The site on (S)-ureidoglycine aminohydrolase cupin domain-containing protein, a bacterial target, posed a mixed chemical problem. Acidic side chains, which are costly to strip of water, lay among aromatic rings, prolines and leucines, which favor burial. An antibody Fv had to accommodate both kinds of surface at once.

Target sequence: MNIDAVTTVDTVHTFRVVPDPDSYTSVSSEWAEEEFRAFELDNGSLGGLWRGKPGSVYFERWPYTEMCVIINGHIAIEDSDGGRRDFRTGDAFVIPEGFRGTWVTVTPTEKYFVGVATGSSLT

Starting Fv: VH: QVQLVQSGAEVKKPGASVKVSCKASGYGYILPSINWVRQAPGQGLEWMGEIIFVKDKAYYDEKFQGRVTMTRDTSISTAYMELSRLRSDDTAVYYCARNIFFGTRNFNYWGQGTTVTVSS VL: DIQMTQSPSFLSASVGDRVTITCRASQSIDKHLAWYQQKPEKAPKRLIYKASSLQSGVPSRFSGSGSGTEFTLTISSLQPEDFATYYCQQYEDRPLTFGQGTKLEIK

Predicted structure:
């Protein structure tokens, strides 16, 4: 394995995925997103670049522990008790697996992300 | 480890219905969807449809529309495929299949297959 | 609907040969293409996804290439255990579709 295996995380050197909105419990009518996956591991972990337009998506249960770094834009995380935190360009944060809440894309946003699956043993 | 375990073989007469189950186990992770693929003896793979777990919404290939119903029971992580008005050319192995990743529709996990034989 | 045309339908080759199987999509599917190996009486096994990414545990003699409408699966040095039927599958759009299959026999 040589240096060509080192992958630039951008829109051309990655694998584009557009999740079906029907795969979510609830999404706003204008929800639009795309992922550019740089890696996918057999245990369910993944990561890459994400782009989204203003809108929201509700998760009954966040599917993995997710680290996000906002490249540009503005998002908010809302819980079920009225709590809200906003994250903007340059912010980094972690959403734990199982979190019940809403991702709000406030302005057009681009982020790096890594989802770490916390499943049981692989043995 | 992720597993898909299907119900056992079925022998049916023309005109009957068959319902195949597919139970998922492994990670404590909500299934995004289950796809159904069949294979007649000596033939290729044929996608039949997909059942979305969070919304109880199914998508079917047009050739099965009106004869197939795909459902799920989220409390036991089980998908079902029911095919009605069976004909002899419905004799096939029926597979359930999934991807571990949200938004990806290729299949890294497959059930063992369920043989359905339709004969008079 | 996106049609997948696979060729050849049947291939006979000797142990050690390099074999190539092709798959053509009726419209661009970017790199949303998977390859499966199926042995008799067994469920299919994913070999390749994202057109060129090798599934963990699959021997390095298998490789995939292509994007858009034309894709290839290559076995660089055929082994006796590679006797199987091979399918491509697009996952760009529903309905999901497979190629017709390539039955590989070893002389």
């Amino acid at each position: 394995m040589n240096i060509d295996a080192v992958t630039t995380v951008d829109t051309v050197h990655t694998f584009r995925v557009v999740p079906d909105p029907d795969s979510y419990t609830s999404v706003s009518s204008e929800w639009a997103e795309e992922e550019f996956r740089a890696f996918e591991l057999d245990n369910g972990s993944l990561g890459g670049l994400w782009r989204g337009k203003p809108g929201s998506v509700y998760f009954e249960r966040w599917p993995y522990t997710e680290m996000c770094v906002i490249i540009n834009g503005h998002i908010a995380i809302e819980d079920s008790d009225g709590g809200r935190r906003d994250f903007r360009t340059g912010d980094a944060f972690v959403i734990p697996e199982g979190f019940r809440g809403t991702w709000v894309t406030v302005t057009p946003t681009e982020k790096y992300f890594v989802g770490v699956a916390t499943g049981s043993s692989l043995t | 480890q992720v597993q898909l375990v299907q119900s056992g073989a079925e022998v049916k007469k023309p005109g009957a219905s068959v319902k195949v189950s597919c139970k998922a186990s492994g990670y404590g992770y909500i299934l995004p969807s289950i796809n159904w693929v069949r294979q007649a003896p000596g033939q290729g793979l044929e996608w039949m449809g997909e059942i979305i777990f969070v919304k109880d919404k199914a998508y079917y290939d047009e050739k099965f529309q009106g004869r197939v119903t795909m459902t799920r029971d989220t409390s036991i992580s089980t998908a079902y495929m029911e095919l009605s008005r069976l004909r002899s050319d419905d004799t096939a192995v029926y597979y359930c299949a999934r991807n571990i990743f949200f938004g990806t529709r290729n299949f890294n996990y497959w059930g063992q297959g369920t043989t359905v034989t339709v004969s008079s | 609907d996106i049609q997948m045309t696979q060729s050849p339908s049947f291939l006979s080759a000797s142990v050690g040969d390099r074999v190539t199987i092709t798959c053509r999509a009726s419209q661009s599917i970017d790199k949303h293409l998977a390859w499966y190996q199926q042995k008799p009486e067994k469920a299919p096994k994913r070999l390749i996804y994202k057109a060129s990414s090798l599934q963990s545990g699959v021997p390095s003699r298998f490789s995939g290439s292509g994007s858009g409408t034309e894709f290839t699966l290559t076995i660089s040095s055929l082994q006796p255990e590679d006797f199987a039927t091979y399918y491509c599958q697009q996952y760009e759009d529903r309905p999901l579709t497979f190629g017709q299959g390539t039955k590989l026999e070893i002389k």

All structures and outcomes here were computed predictions, untested by experiment. Binder residues carry H: or L: for the heavy or light chain, and target residues have no prefix. Numbering is sequential along each chain and follows no antibody scheme.

At the start, CDR-H3 laid H:F101 against E40, G44 and L46, and H:F102 against P19, S23 and Y24. Binder lysines paired with D22 and binder arginines with D20, while the light chain covered F15. Each round mutated the current lead, initially this design, and mutations were carried forward only if the variant improved on it.

## Round 1: Polar residues in CDR-H3

H:I100→T with H:G103→E was expected to make no real difference. The glutamate rested on V17 and P19 and formed a salt bridge with R37, but R37 lost its hydrogen bonds to H:T104 and the H:F102 backbone. Threonine only grazed G44, where isoleucine had packed. The gains and losses may have cancelled.

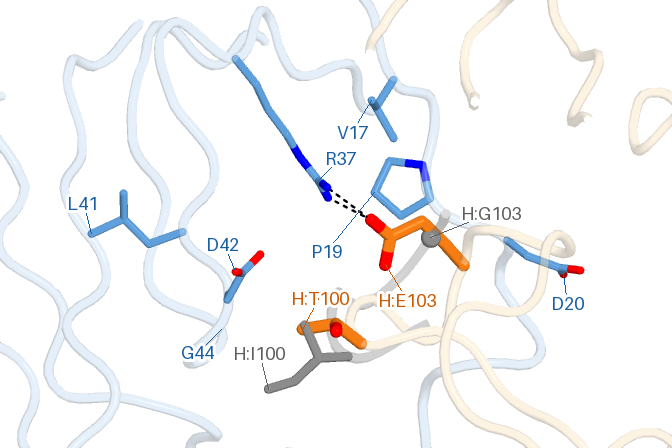
H:G103→E and H:I100→T are shown near V17, P19, R37 and G44, with old side chains gray, new ones orange and target residues blue. Only one of the repeated predictions is pictured each time, with dashes for its possible hydrogen bonds; the description keeps to bonds found in a majority of the models.

## Round 2: A hydroxyl at H:101

H:F101→Y was expected to hurt. Phenylalanine had lain against E40, G44 and L46, whereas the tyrosine variant could not be placed reliably on the target. An added hydroxyl may have found neither room nor a partner there, though no dependable structure showed this.

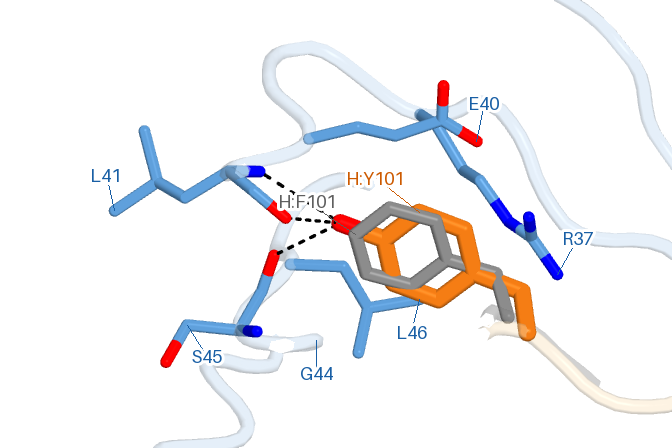
H:F101→Y is shown beside E40, G44 and L46.

## Round 3: An acid in CDR-H1

H:I30→D was expected neither to help nor to hurt. A glancing contact with R61 became a salt bridge, which perhaps repaid little more than the cost of taking water from the charges.

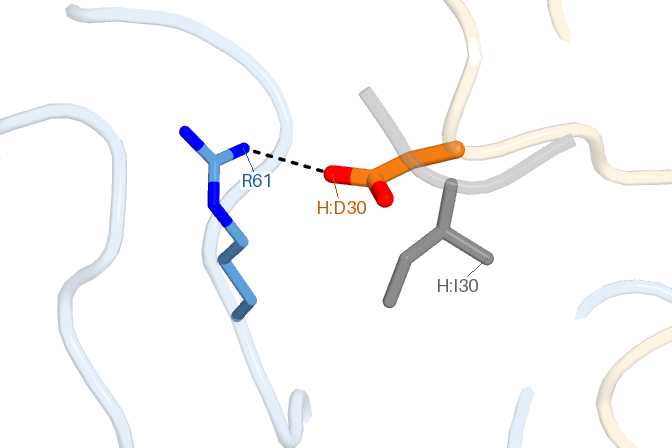
H:I30→D is shown with R61.

## Round 4: Leucine at H:101

H:F101→L was expected to help, and this variant became the current lead. Leucine met the same E40, G44 and L46 as the ring had, but its surroundings adjusted. H:I100 reached N43, H:K55 reached T25, and D42 exchanged a hydrogen bond with L:S56 for a salt bridge with L:R46. H:V54 drew away from S23. A smaller, still nonpolar side chain plausibly let the Fv seat more comfortably.

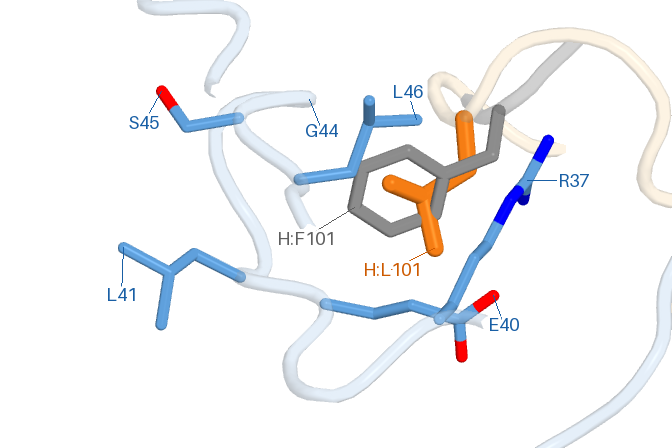
H:F101→L is shown among E40, G44 and L46.

## Round 5: CDR-H3 and the light chain

Together, H:F102→Y, H:R105→H, L:H32→M and L:Q55→Y were expected to hurt. H:Y102 kept S23 and the backbone hydrogen bond to R37 but no longer covered P19 or Y24, and H:H105 gave up the salt bridge with D20. Methionine stayed on F15 without histidine's bond to the R16 backbone, while L:Y55 leaned on D42 where glutamine had hydrogen-bonded. The losses were too scattered to assign to one mutation.

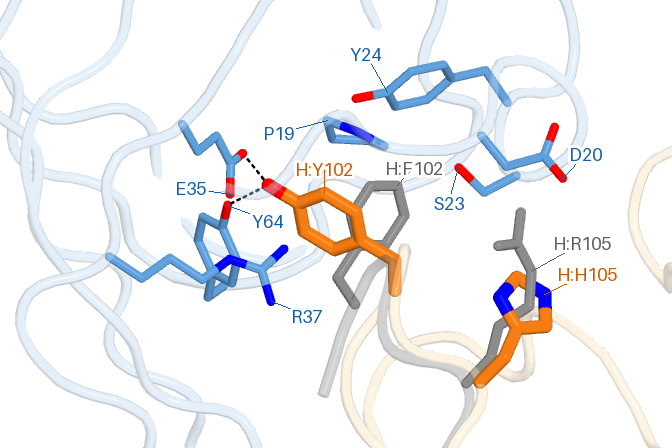
H:F102→Y and H:R105→H are shown near P19, D20, S23, Y24 and R37.

## Round 6: Mutations across four loops

The combination of H:Y29→D, H:V54→I, H:L101→G and L:H32→F was expected to hurt badly. No trustworthy arrangement of the complex emerged. In the current lead, H:V54 had touched Y24, L:H32 had engaged F15 and R16, and H:Y29 had merely skimmed the surface. Removing the leucine from E40, G44 and L46 was a likely cause, since glycine leaves a gap and loosens a loop, but that mutation was not isolated.

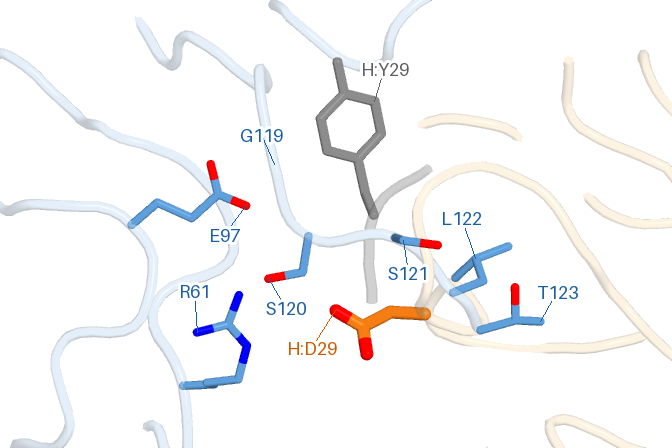
H:Y29→D is shown near E97, S120 and L122, with the variant laid onto the earlier design's pose.

## Round 7: H:29 and H:105

Pairing H:Y29→D with H:R105→N left the expected binding about the same. Neither new residue held a steady contact, so the arginine's salt bridge with D20 disappeared, and H:I100 also slipped off G44. That bridge seemed dispensable, possibly because L:R94 still paired with D20.

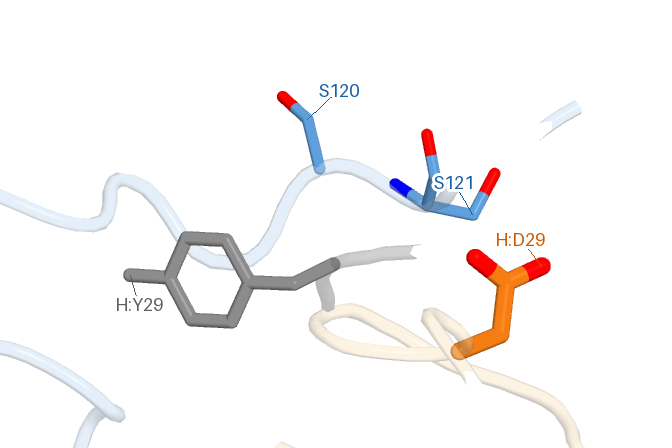
H:Y29→D is shown near S120 and S121, with the old binder laid onto the new pose.

## Round 8: A histidine in each chain

H:K55→H and the framework mutation L:Y49→H were expected to hurt. H:H55 preserved the packing on D22 and T25 and the hydrogen bond to the Y24 backbone, but lost the salt bridge with D22, as suits a mostly uncharged side chain. L:49 brushed E40 before and after, while nearby L:R46 lost its bridge with D42. Weaker charge pairing was a reasonable explanation, with either mutation possibly responsible.

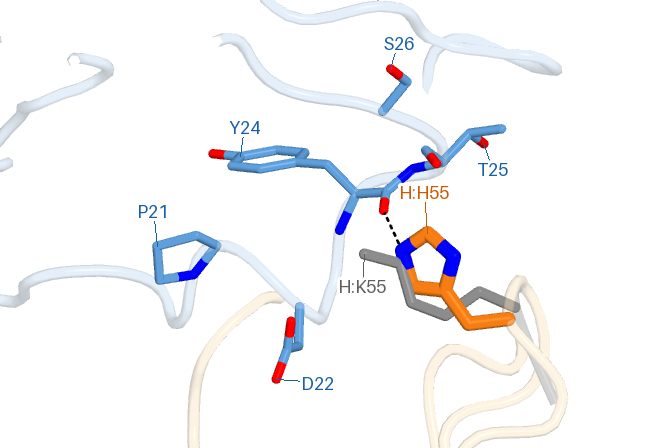
H:K55→H is shown with D22, Y24 and T25.

## Round 9: Serine at H:29

No appreciable change was expected from H:Y29→S. Serine settled against L122, replacing tyrosine's faint contacts with residues including G44, E97 and A117. The large ring apparently contributed little in this pose.

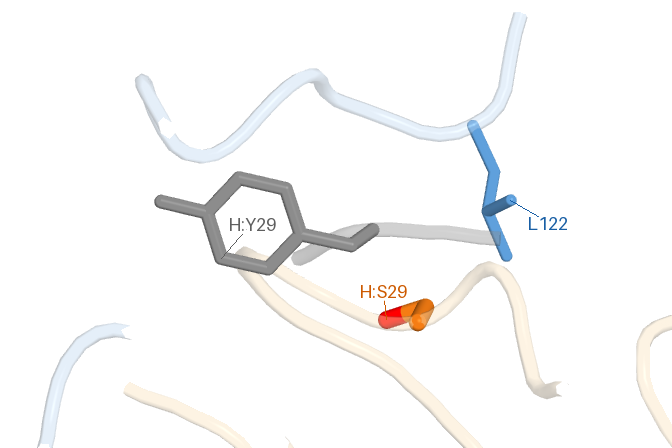
H:Y29→S is shown beside L122, with the old binder laid onto the new pose.

## Round 10: Redistributed positive charge

H:I100→R, L:K31→V, L:Q55→K and L:R94→N were expected to hurt severely. The original residues had, respectively, packed against N43 and G44, rested on F15, hydrogen-bonded to D42 and paired with D20. The variant had no reliable pose, so its contacts could not explain the result. Placing positive charges near D42 was evidently not enough to offset the disturbance.

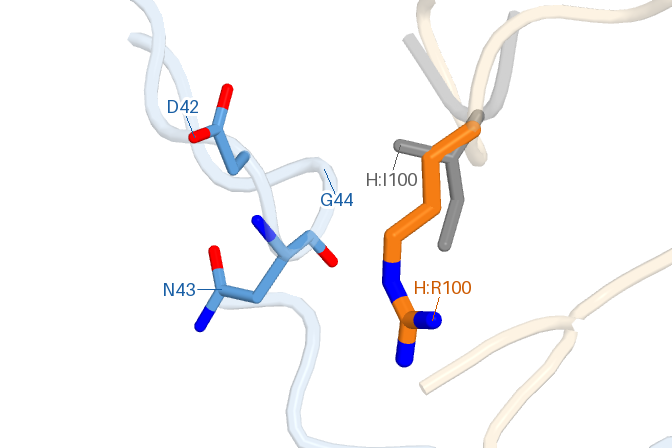
H:I100→R is shown near D42, N43 and G44, with the variant laid onto the earlier design's pose.

## Round 11: Aromatic side chains

Introducing H:Y29→W, H:G103→Y, H:R105→Y and L:H32→F was expected to hurt. Tryptophan spread over R61, E97, G98 and L122. H:Y103 occupied P19, S23 and Y24, while H:F102 left P19 and S23 and met P63. The salt bridge from H:105 to D20 and the hydrogen bond from L:32 to the R16 backbone both vanished. Some of the added bulk seemed simply to compete for surface already covered.

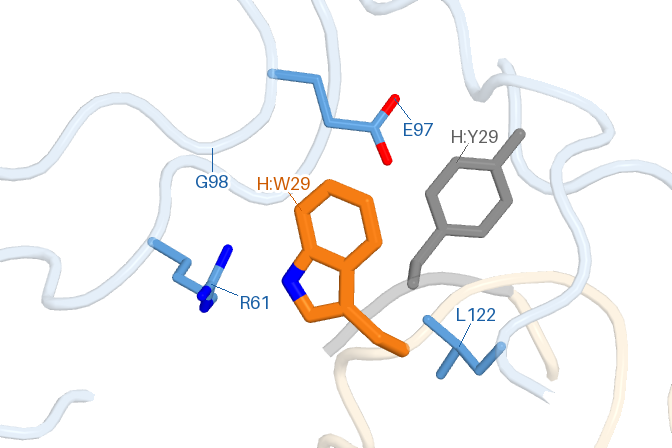
H:Y29→W is shown with R61, E97, G98 and L122, with the old binder laid onto the new pose.

## Round 12: Tyrosine to phenylalanine

H:Y59→F with L:Y91→F was expected to help, and both joined H:L101 in the current lead. H:F59 stayed against D22 without the former hydrogen bond, L:F91 stayed on F15, and H:K55 lost its packing on T25. These contacts did not explain the gain. Burial beside F15 may have been easier without a hydroxyl, but neither mutation was tried alone.

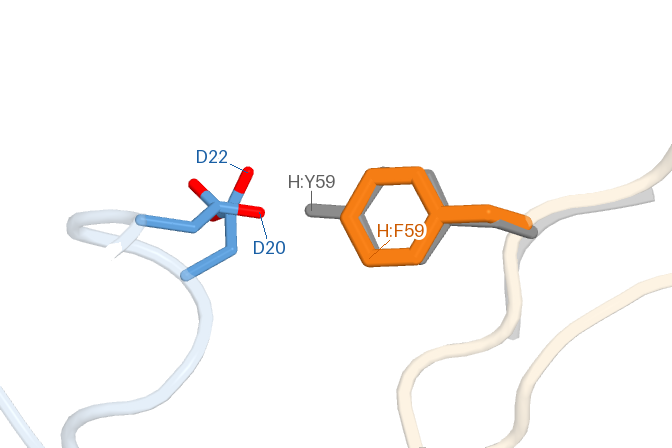
H:Y59→F is shown near D20 and D22.

## Round 13: Tyrosine at L:32

The expected effect of L:H32→Y was neutral, and it was not retained. Like histidine, tyrosine offered a ring to F15 and a hydrogen bond to the R16 backbone, which suggested that either could fill this role.

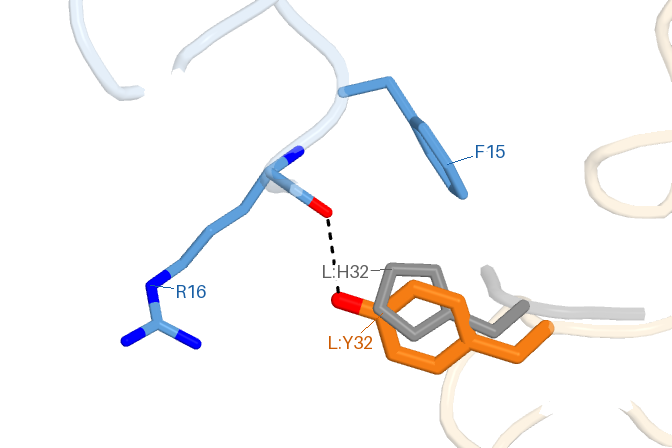
L:H32→Y is shown with F15 and R16.

## Round 14: Shape and charge in both chains

As a group, H:F102→L, H:N108→R, L:K50→R and L:R94→S were expected to hurt. Leucine retained Y24 and the backbone bond to R37 but lost P19 and S23. H:R108 gained a salt bridge with D42, whereas L:S94 surrendered the one with D20. L:R50 still met F15 and paired with E40, though it no longer packed against that glutamate. Elsewhere, H:Y27 left G119 and H:I100 left N43. The new ion pair apparently could not cover these losses.

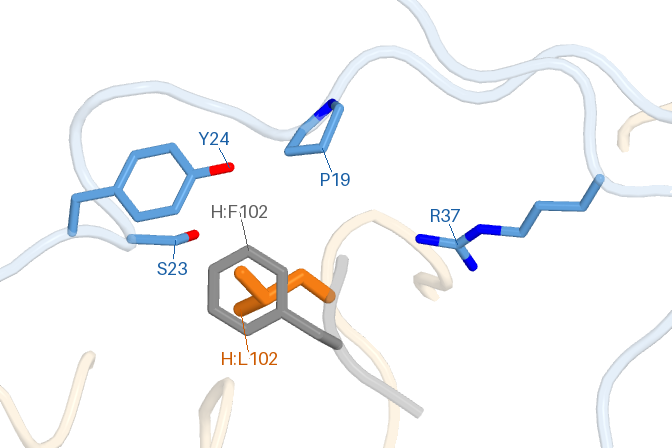
H:F102→L is shown among P19, S23, Y24 and R37.

## Round 15: Hydroxyl-bearing side chains

H:F59→Y, H:F102→Y, L:H32→Y and L:S53→T were expected to help, and all entered the current lead. H:Y102 kept P19 and the backbone bond to R37 but traded S23 and Y24 for E35, L46 and Y64, hydrogen-bonding to E35 and Y64. H:Y59 regained its bond to D22, L:Y32 reproduced histidine's contacts, and L:53 still made no lasting contact. H:Y29 also closed onto G44 and Y64, and H:V54 onto S23.

A site that satisfied both the ring and the hydroxyl of H:Y102 was a plausible source of the gain. The mutation was not isolated, however, and with different companions in round 5 it had not made these contacts.

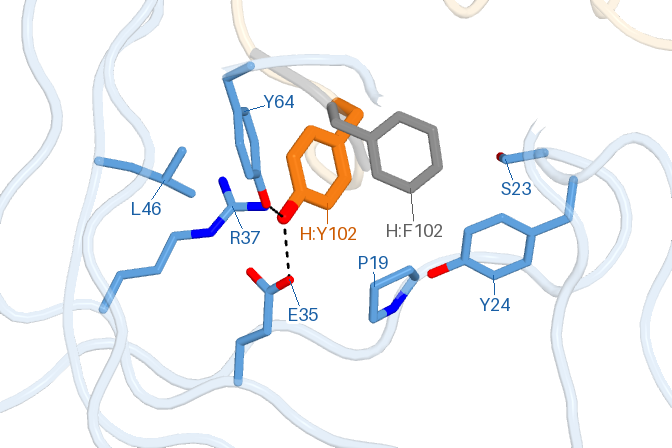
H:F102→Y is shown with P19, E35, R37, L46 and Y64.

## Round 16: Nonpolar residues at H:59 and L:50

H:Y59→F with L:K50→I was expected to hurt greatly. The new residues stayed against D22 and F15, respectively, but the hydrogen bond to D22 and the salt bridge with E40 were gone. H:Y29 lost G44, H:V54 lost S23 and H:Y102 lost L46, although L:Q55 gained a hydrogen bond to D42. Because H:Y59→F had been part of a favorable pair in round 12, suspicion fell mainly on removal of the lysine, albeit in a different background.

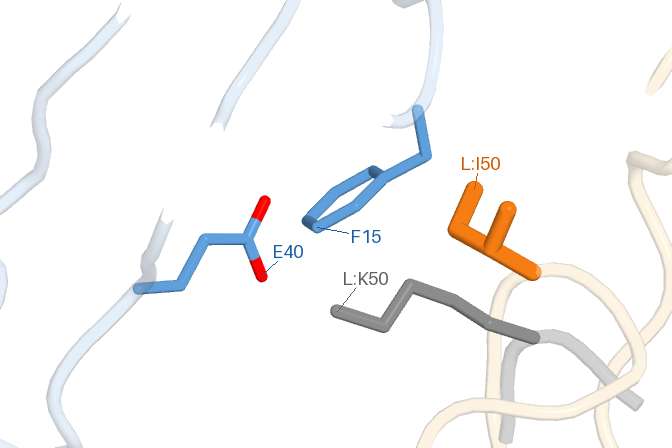
L:K50→I is shown beside F15 and E40.

## The resulting design

The round 15 design was the best overall, and its predicted binding was far better than that of the start. It carried H:F101→L, H:F102→Y, L:H32→Y, L:S53→T and L:Y91→F, with H:59 back at its original tyrosine.

Final Fv: VH: QVQLVQSGAEVKKPGASVKVSCKASGYGYILPSINWVRQAPGQGLEWMGEIIFVKDKAYYDEKFQGRVTMTRDTSISTAYMELSRLRSDDTAVYYCARNILYGTRNFNYWGQGTTVTVSS VL: DIQMTQSPSFLSASVGDRVTITCRASQSIDKYLAWYQQKPEKAPKRLIYKASTLQSGVPSRFSGSGSGTEFTLTISSLQPEDFATYYCQQFEDRPLTFGQGTKLEIK

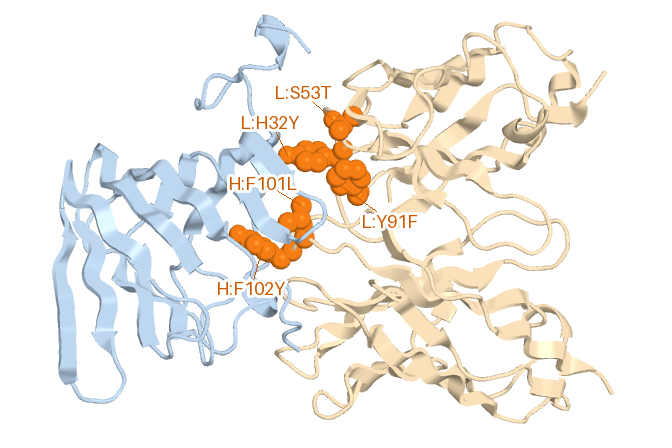
The whole final complex is shown with the target pale blue, the binder pale orange and the side chains that differ from the start as orange spheres.

## What the target asked of a binder

The predictions favored a closely fitted CDR-H3. The clearest preference was for leucine at H:101, a medium-sized nonpolar side chain against E40, G44 and L46, with H:I100 packed alongside. At H:102 the favored designs had an aromatic ring, and the best had a tyrosine that reached E35 and Y64. Around F15, that design placed phenylalanine at L:91 and a ring able to hydrogen-bond to the R16 backbone at L:32, where histidine and tyrosine had served alike.

The favored designs also kept positive partners for the target's acids: H:K55 and H:K57 for D22, L:R94 for D20 and L:K50 for E40. Support for these came from contacts and grouped mutations only. H:29, H:30 and H:105 appeared more tolerant.

The predictions argued against tyrosine at H:101, probably against glycine there, and against mutation sets that removed the charge at H:55, L:50 or L:94 or crowded the loops with large rings. An additional salt bridge did not by itself ensure better predicted binding.